Student: Which surface of the target does this binder cover?

Tutor: A patch of helices, loops and strand residues, mixing aromatic and charged side chains, on the ATPase component of a bacterial ABC-type polar amino acid transport system. The complexes are models, and every outcome is predicted from them rather than measured.

Student: Here is the target: MIEIENVRKSFGQLEVLKGINLTVQKGEVVTIIGGSGSGKSTLLTCINGLEPIDSGRILVEGTEVHAKSTDLNKLRQKIGIVFQQWNAFPHLTVLENVTLAPRKVLGLSKAEAEEIGVRQLTHVGLGDKLKTYPSRLSGGQQQRMAIARALAMSPTYMLFDEVTSALDPQLVGEVLDTLKMLAEEGMTMICVTHEMAFAREVSDRVAFFHKGVMAEIGPPEQLFGAPQNPETQQFLSSTRQ

And the starting 74-residue minibinder: MVEEKRKHLNEVAEVILSGKADRKTFAALFNLFYWVVRKMQLYEDNPEIFKKLEEMYNLIQELIDIVAKYYADR

This is the structural model for those sequences.
Amino acid sequence: MIEIENVRKSFGQLEVLKGINLTVQKGEVVTIIGGSGSGKSTLLTCINGLEPIDSGRILVEGTEVHAKSTDLNKLRQKIGIVFQQWNAFPHLTVLENVTLAPRKVLGLSKAEAEEIGVRQLTHVGLGDKLKTYPSRLSGGQQQRMAIARALAMSPTYMLFDEVTSALDPQLVGEVLDTLKMLAEEGMTMICVTHEMAFAREVSDRVAFFHKGVMAEIGPPEQLFGAPQNPETQQFLSSTRQ
Amino acid sequence: MVEEKRKHLNEVAEVILSGKADRKTFAALFNLFYWVVRKMQLYEDNPEIFKKLEEMYNLIQELIDIVAKYYADR
Repeated sequence: MIEIENVRKSFGQLEVLKGINLTVQKGEVVTIIGGSGSGKSTLLTCINGLEPIDSGRILVEGTEVHAKSTDLNKLRQKIGIVFQQWNAFPHLTVLENVTLAPRKVLGLSKAEAEEIGVRQLTHVGLGDKLKTYPSRLSGGQQQRMAIARALAMSPTYMLFDEVTSALDPQLVGEVLDTLKMLAEEGMTMICVTHEMAFAREVSDRVAFFHKGVMAEIGPPEQLFGAPQNPETQQFLSSTRQ
Repeated sequence: MVEEKRKHLNEVAEVILSGKADRKTFAALFNLFYWVVRKMQLYEDNPEIFKKLEEMYNLIQELIDIVAKYYADR
């Protein structure tokens, strides 16, 4: 599981996380919603150790992420992350994007890594794009390639950071369908998103972040149907899309 | 000027690798790549910082290619 205990994080004088508490169980899908600047993306990068924390602790499979003794390279192999943009290695083919880390980080043979890469790319609907370069892909296809690349490392946890936010509306559905498929397969997922229908449909719990705090968390039917926090109520009424 | 920048990139790669690359070296390079992508996202509305991060993004990809070509499997 992932355990987040009283986590605080600042960038200079701006405190972005103001004491976050959250536990995510294996097989659980948690979506995080909230306004811009509410701390959602910062939390994800604190979980995989890309951003340091100022206080509190984060445990992944019992390992304290921010302890000085922790081997972050080994820890991050358990945690896949997909960003909103700039995920692709543009000089590599689609297959090479997916196989590079399995070959170089896990030490797999070319044949072993390509078997995994073909399987993961087919799984996300890109089995016919193996020799294509990322510049020839739509934004939606680039994001599905990034998902396959993360999956090729066989992670225990997947972190998704607004993976549809930079996409043209017609491409959003194909990426969300990929995330739904992973959720249905039992992947442990934390998704930062503004896609409310997606959050309602796939989540075990939805967390509303507001100004650096987790203002409310609960099952989708409670969070969307009977929000208790006034800030949650206001946010949901303003985002009726 | 392009040749001077290429020489500096190669010198950085050689210093970082100190004779060979292993799986921990590649893990560190991928982590640095993801760190730069995160910072590009964070500073997208600051043109000066974003331009420097974009240069780092390109440099790290070149470094991964150089390391994979010349120092992998040793």

What does Y34E+Q61N do to the binder?

Tutor: Binder Y34, in helix 2, lies against target L50 and F83, and Q61, in helix 3, against target F89 and P90. The mutant is computed to be strongly favorable and becomes the parent sequence. E34 keeps both partners, N61 keeps only P90, and binder A68 gains target L100. An acidic side chain may suit position 34 better than a ring, but the substitutions are not separated.

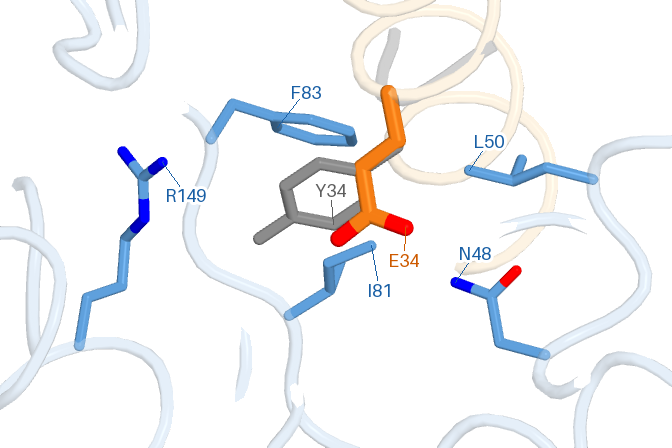
Y34E near target L50, I81 and F83, with the old side chain gray, the new one orange and target residues blue. Only one of the repeated predictions is pictured each time, with dashes for its possible hydrogen bonds; the text goes by what most predictions agree on, which may be fewer bonds.

Student: What about F33M+E34V?

Tutor: In helix 2, F33 touches target N87 and F89, while E34 meets target L50 and F83. This pair is computed to be strongly unfavorable, with no reliable placement of the binder. Losing the ring, the charge or both could be responsible.

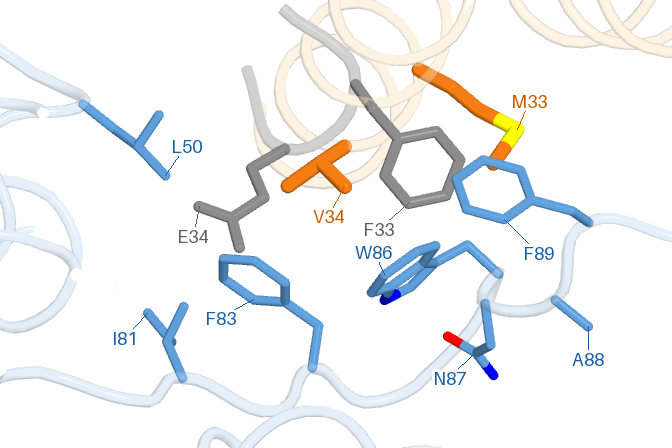
F33M+E34V beside target L50, F83, N87 and F89.

Student: And K24F+R38E?

Tutor: Both are in helix 2. K24 grazes target N73; R38 hydrogen-bonds to target T42 and T45, leans on F83 and forms a salt bridge with E51. The result is computed to be highly unfavorable, and the binding arrangement is uncertain. Reversing the charge beside target E51 plausibly causes repulsion, though K24F may contribute.

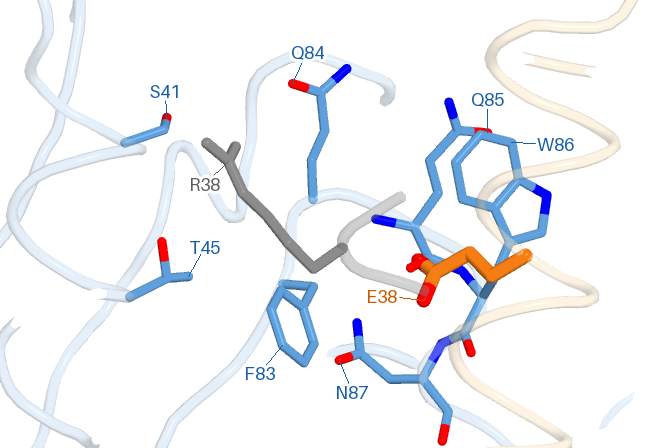
R38E laid onto the parent's pose, near target S41, T45 and F83.

Student: How does K20E+E34L+V37A fare?

Tutor: Loop residue K20 has no steady contact, E34 meets target L50 and F83, and V37, in helix 2, touches target F83 and W86. Together they are computed to be strongly unfavorable. L34 keeps its partners and E20 has none, but A37 loses W86. Binder A27 leaves target V105, and binder R38 loses its bonds to target T45 and E51. Alanine may be too small, and leucine may lack a useful charge.

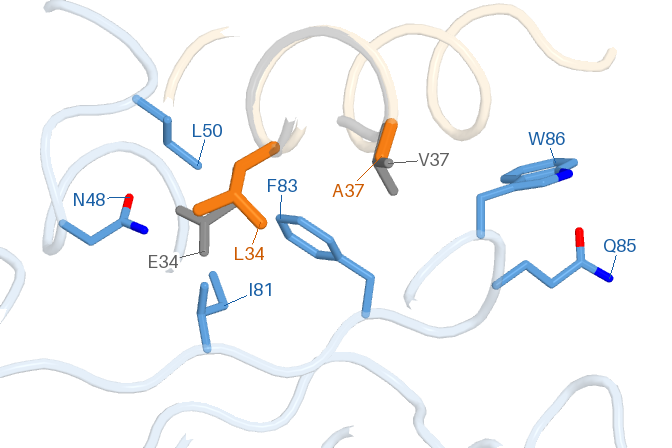
E34L+V37A with target L50, F83 and W86.

Student: What happens with R23L+F50Y?

Tutor: R23, in helix 2, rests on target V105 and L106, and F50, in helix 3, on target W86. The mutant is computed to be very unfavorable. No dependable complex emerges, so contacts cannot tell us whether the lost charge or the added hydroxyl matters.

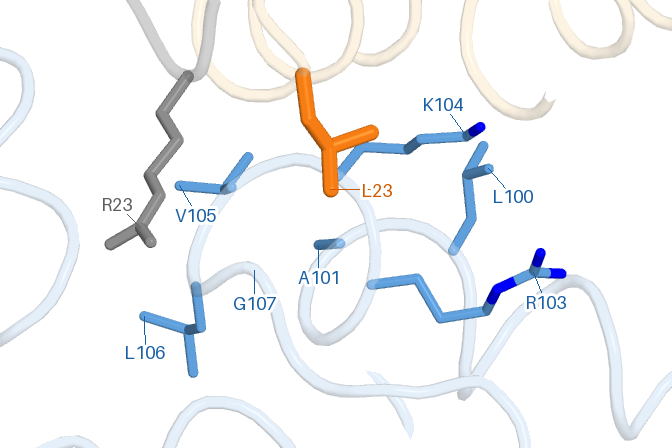
R23L overlaid on the parent's pose, beside target V105 and L106.

Student: And K24E+F33H+V37I?

Tutor: K24 brushes target N73, F33 contacts target N87 and F89, and V37 sits against target F83 and W86. This combination is computed to be favorable and is carried forward. E24 has no steady partner, H33 keeps F89, and I37 keeps both aromatics. Binder R38 adds packing against target E51, while binder R23 loses its packing against target L106. Isoleucine's extra carbon may fill the space better, though no substitution is isolated.

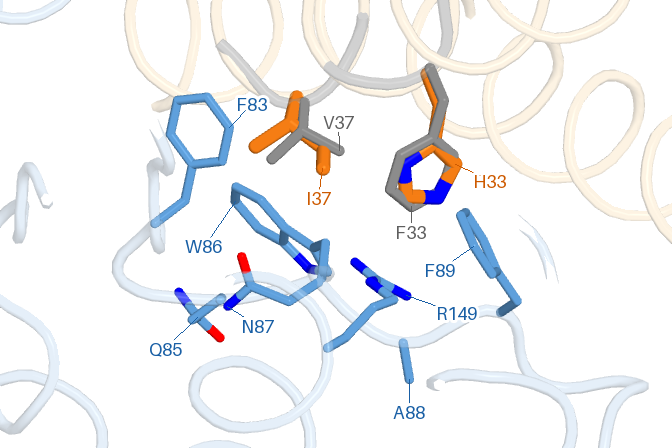
F33H+V37I near target F83, W86 and F89.

Student: What does A27V+H33S do?

Tutor: A27, in helix 2, touches target N73, and H33 touches target F89. It is computed to be unfavorable. V27 adds target V105, but S33 scarcely reaches F89, and binder N31 and A68 lose target R76 and L100, respectively. Extra bulk at 27 may shift the helix, or serine may be too short.

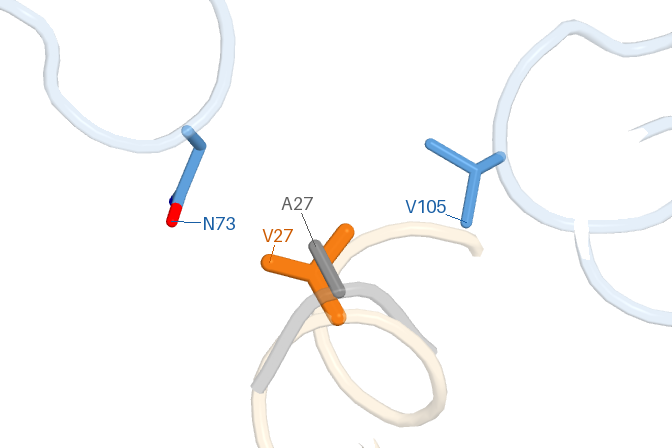
A27V with target N73 and V105.

Student: How about E14D+R23D?

Tutor: E14, in helix 1, has no steady contact; R23 touches target V105 and hydrogen-bonds to the L106 backbone. The change is computed to be about neutral, so the parent sequence stays. D14 remains unpartnered, and D23 keeps V105 without the hydrogen bond, suggesting that bond contributes little.

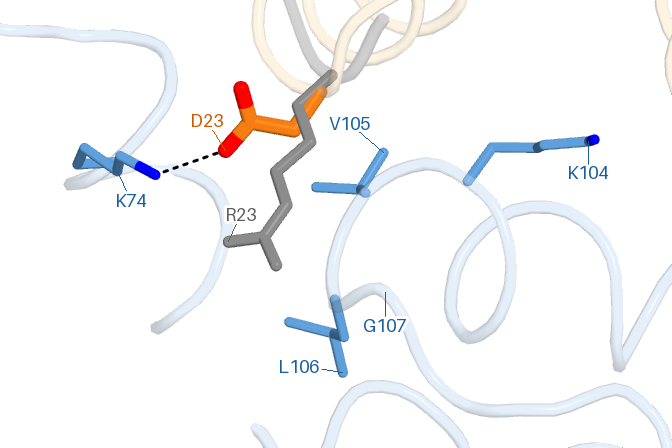
R23D near target K104, V105 and L106.

Student: What if E34Y+N61Q restores two starting residues?

Tutor: E34 lies against target L50 and F83, and N61 against target P90. The reversal is computed to be strongly unfavorable, leaving no trustworthy pose. That agrees with the first mutant but still does not separate the positions.

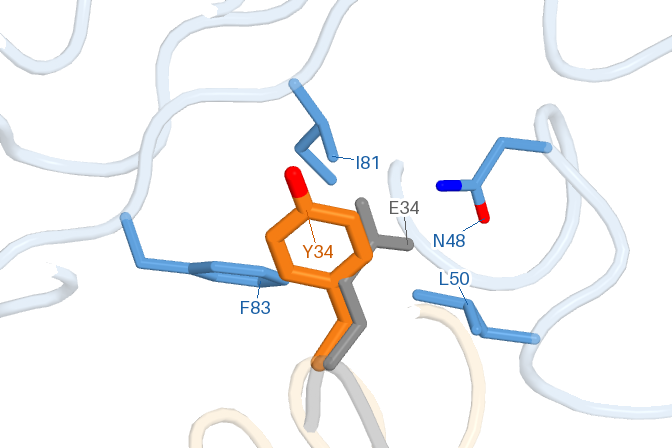
E34Y beside target N48, L50, I81 and F83.

Student: And R23Q+E34Y?

Tutor: R23 contacts target V105 and the L106 backbone, and E34 again meets L50 and F83. This is computed to be strongly unfavorable too, with the binder's position unresolved. Since N61 is retained and position 23 tolerates aspartate, suspicion falls on the tyrosine.

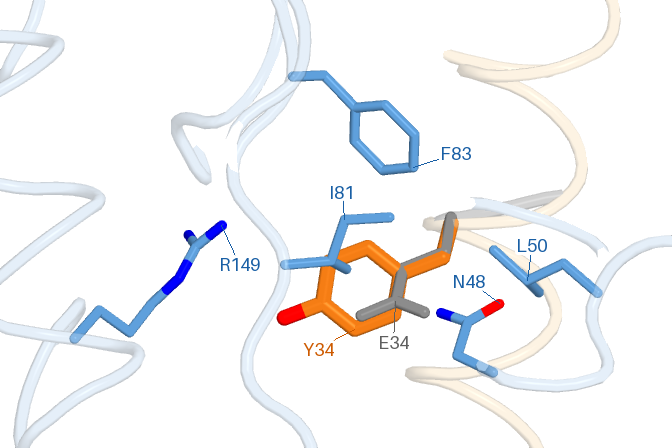
E34Y with target L50, F83 and R149.

Student: What comes of R23L+F30I?

Tutor: R23 has those same contacts, while F30, in helix 2, nestles among target F89, L100, A101 and V105. The pair is computed to be highly unfavorable and yields no convincing complex. Branched isoleucine may fill that hydrophobic pocket poorly, but R23L also appears in an earlier unfavorable mutant, so either could be responsible.

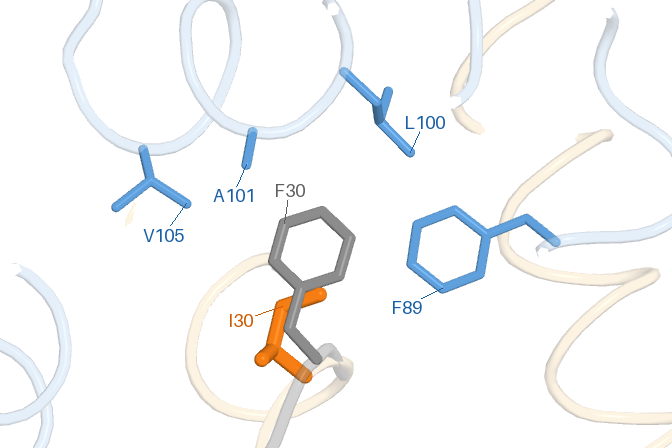
F30I laid onto the parent's pose, among target F89, L100, A101 and V105.

Student: And H33R+Y57K?

Tutor: H33 touches target F89. Y57, in helix 3, lies against target W86 and hydrogen-bonds to the backbones of W86 and A88. These substitutions are computed to be strongly unfavorable, without a reliable pose. Flexible, positive side chains probably replace the rings poorly on this aromatic loop.

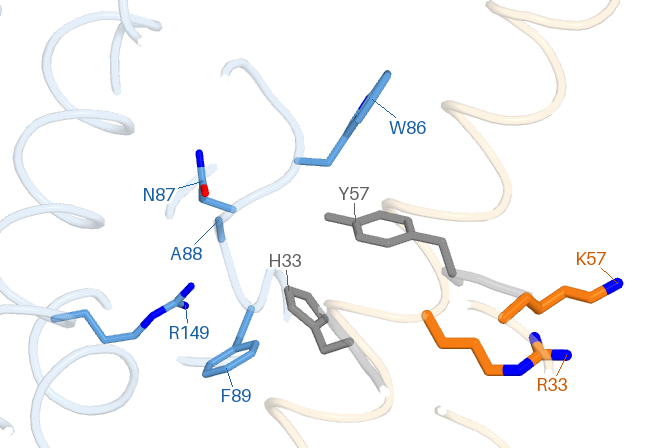
H33R+Y57K overlaid on the parent's pose, near target W86, A88 and F89.

Student: What about D22E+F30Y?

Tutor: Loop residue D22 just reaches target K104, and F30 occupies its hydrophobic pocket. The mutant is computed to be very unfavorable. E22 gains a salt bridge with K104, but Y30 loses target L100 and V105, keeping F89 and A101. Binder N31, R38 and A68 also lose packing. The likely cost is a hydroxyl in a nonpolar pocket, which the salt bridge does not repay.

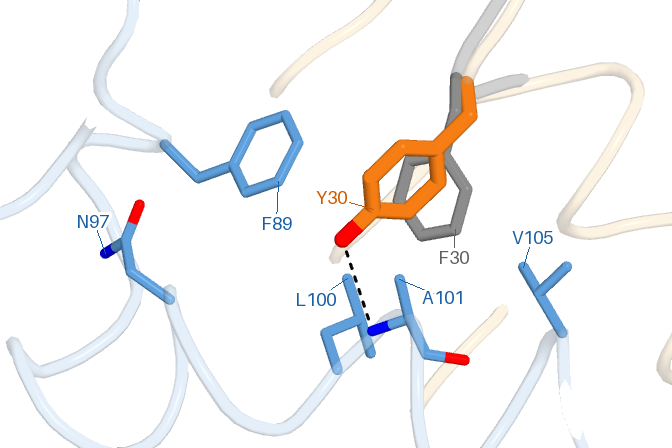
F30Y among target F89, L100, A101 and V105.

Student: How does E34Y+I37V compare?

Tutor: Both old residues touch target F83, with E34 also on L50 and I37 on W86. It is computed to be strongly unfavorable, and no clear binding arrangement appears. Tyrosine at 34 now fares badly with three different companions, which points to a preference for glutamate.

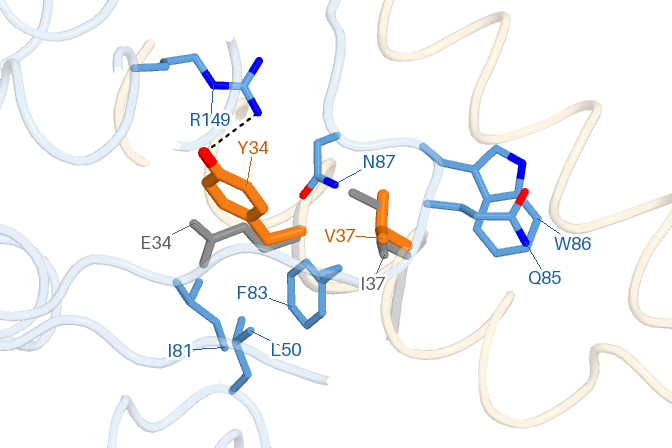
E34Y+I37V beside target L50, F83 and W86.

Student: And D22S+R23S?

Tutor: D22 skims target K104, and R23 contacts target V105 and the L106 backbone. The effect is computed to be roughly neutral, leaving the parent sequence unchanged. S22 has no steady contact, while S23 still meets V105. Neither charge seems essential.

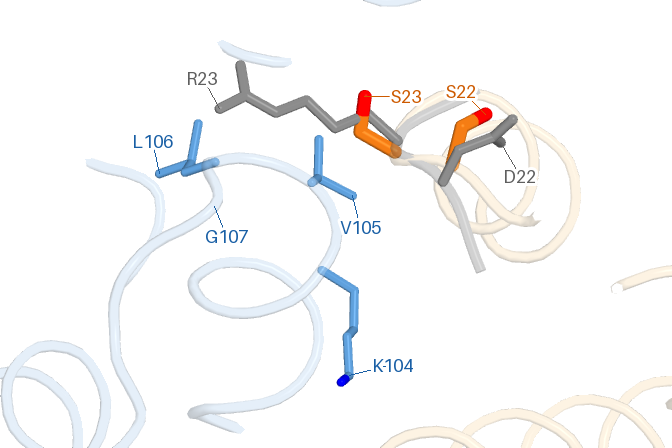
D22S+R23S near target K104, V105 and L106.

Student: What does A27R+H33F do?

Tutor: A27 rests on target N73 and H33 on target F89. This mutant is computed to be unfavorable. R27 adds target V105 and F33 adds target N87, yet binder N31 and A68 lose target R76 and L100. The same losses accompany A27V+H33S, suggesting that larger residues at 27 disturb packing elsewhere.

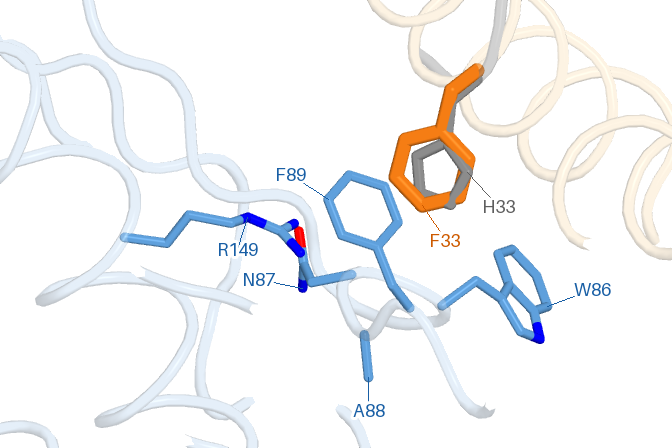
H33F with target N87 and F89.

Student: And H8L+Y70K?

Tutor: Neither H8, in helix 1, nor Y70, in helix 3, steadily contacts the target. The pair is computed to be strongly favorable and joins the parent sequence. The new residues make no steady contact either, but binder I64 gains target L92 and binder V67 gains target K104. Binder R23 loses target V105, and R38 loses its hydrogen bond to target T45 and its packing against E51. The contacts do not readily explain the gain; perhaps the binder's own helices settle differently.

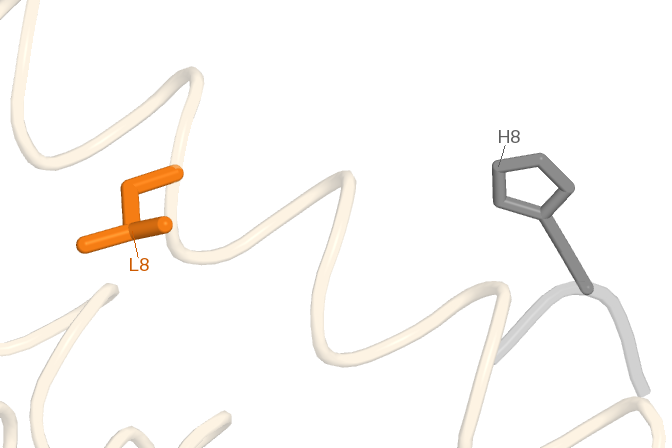
H8L with the old binder laid onto the new pose and no target residue close enough to draw.

Student: What about F26Y+F50M+Y57D?

Tutor: F26, in helix 2, lies along target K104. F50 and Y57 touch target W86, and Y57 also hydrogen-bonds to its backbone. The set is computed to be unfavorable. Y26 keeps K104, but M50 and D57 lose steady contact, and binder H33 loses target N87. Binder R23, I64 and D65 gain contacts with target L106, L100 and H91, respectively. Uncovering W86 probably outweighs those gains.

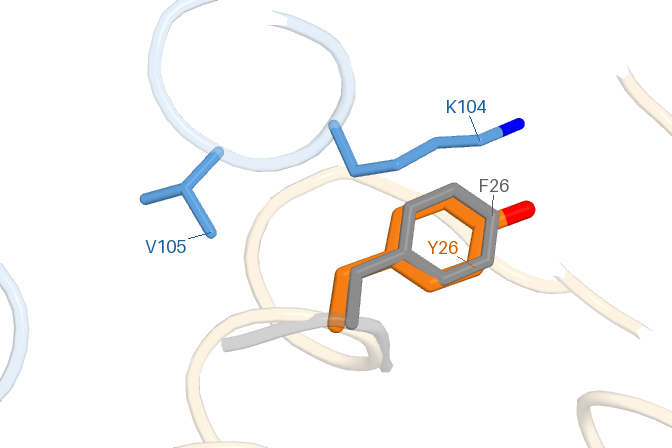
F26Y beside target K104 and V105.

Student: Which design is best overall?

Tutor: The one carrying H8L+K24E+F33H+Y34E+V37I+Q61N+Y70K. It is computed to be strongly favorable relative to the start, with a confidently predicted interface.

Its sequence is: MVEEKRKLLNEVAEVILSGKADRETFAALFNLHEWVIRKMQLYEDNPEIFKKLEEMYNLINELIDIVAKKYADR

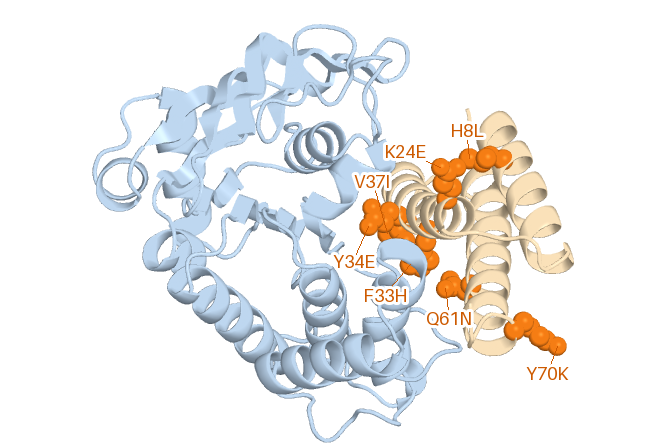
The final complex, with the target pale blue, the binder pale orange and side chains that differ from the start as orange spheres.

Student: So what does this target want from a binder?

Tutor: The predictions favor an interface centered on helix 2. They favor phenylalanine at 30 for the pocket of target F89, L100, A101 and V105, and glutamate at 34 against target L50, I81 and F83, although contacts alone do not explain that preference. With less certainty, because substitutions come in groups, they favor small alanine at 27, a ring such as histidine at 33, a hydrophobic side chain such as isoleucine at 37, and arginine at 38 near target T42 and E51. In helix 3, they favor aromatic F50 and Y57 against target W86. Away from the interface, L8 and K70 are favored as a pair.

Binder positions 22 and 23 accept serine, though both mutants with leucine at 23 fare badly. The predictions argue against tyrosine at 30 or 34, extra bulk at 27, negative charge at 38, and removing the rings that cover target W86 and F89.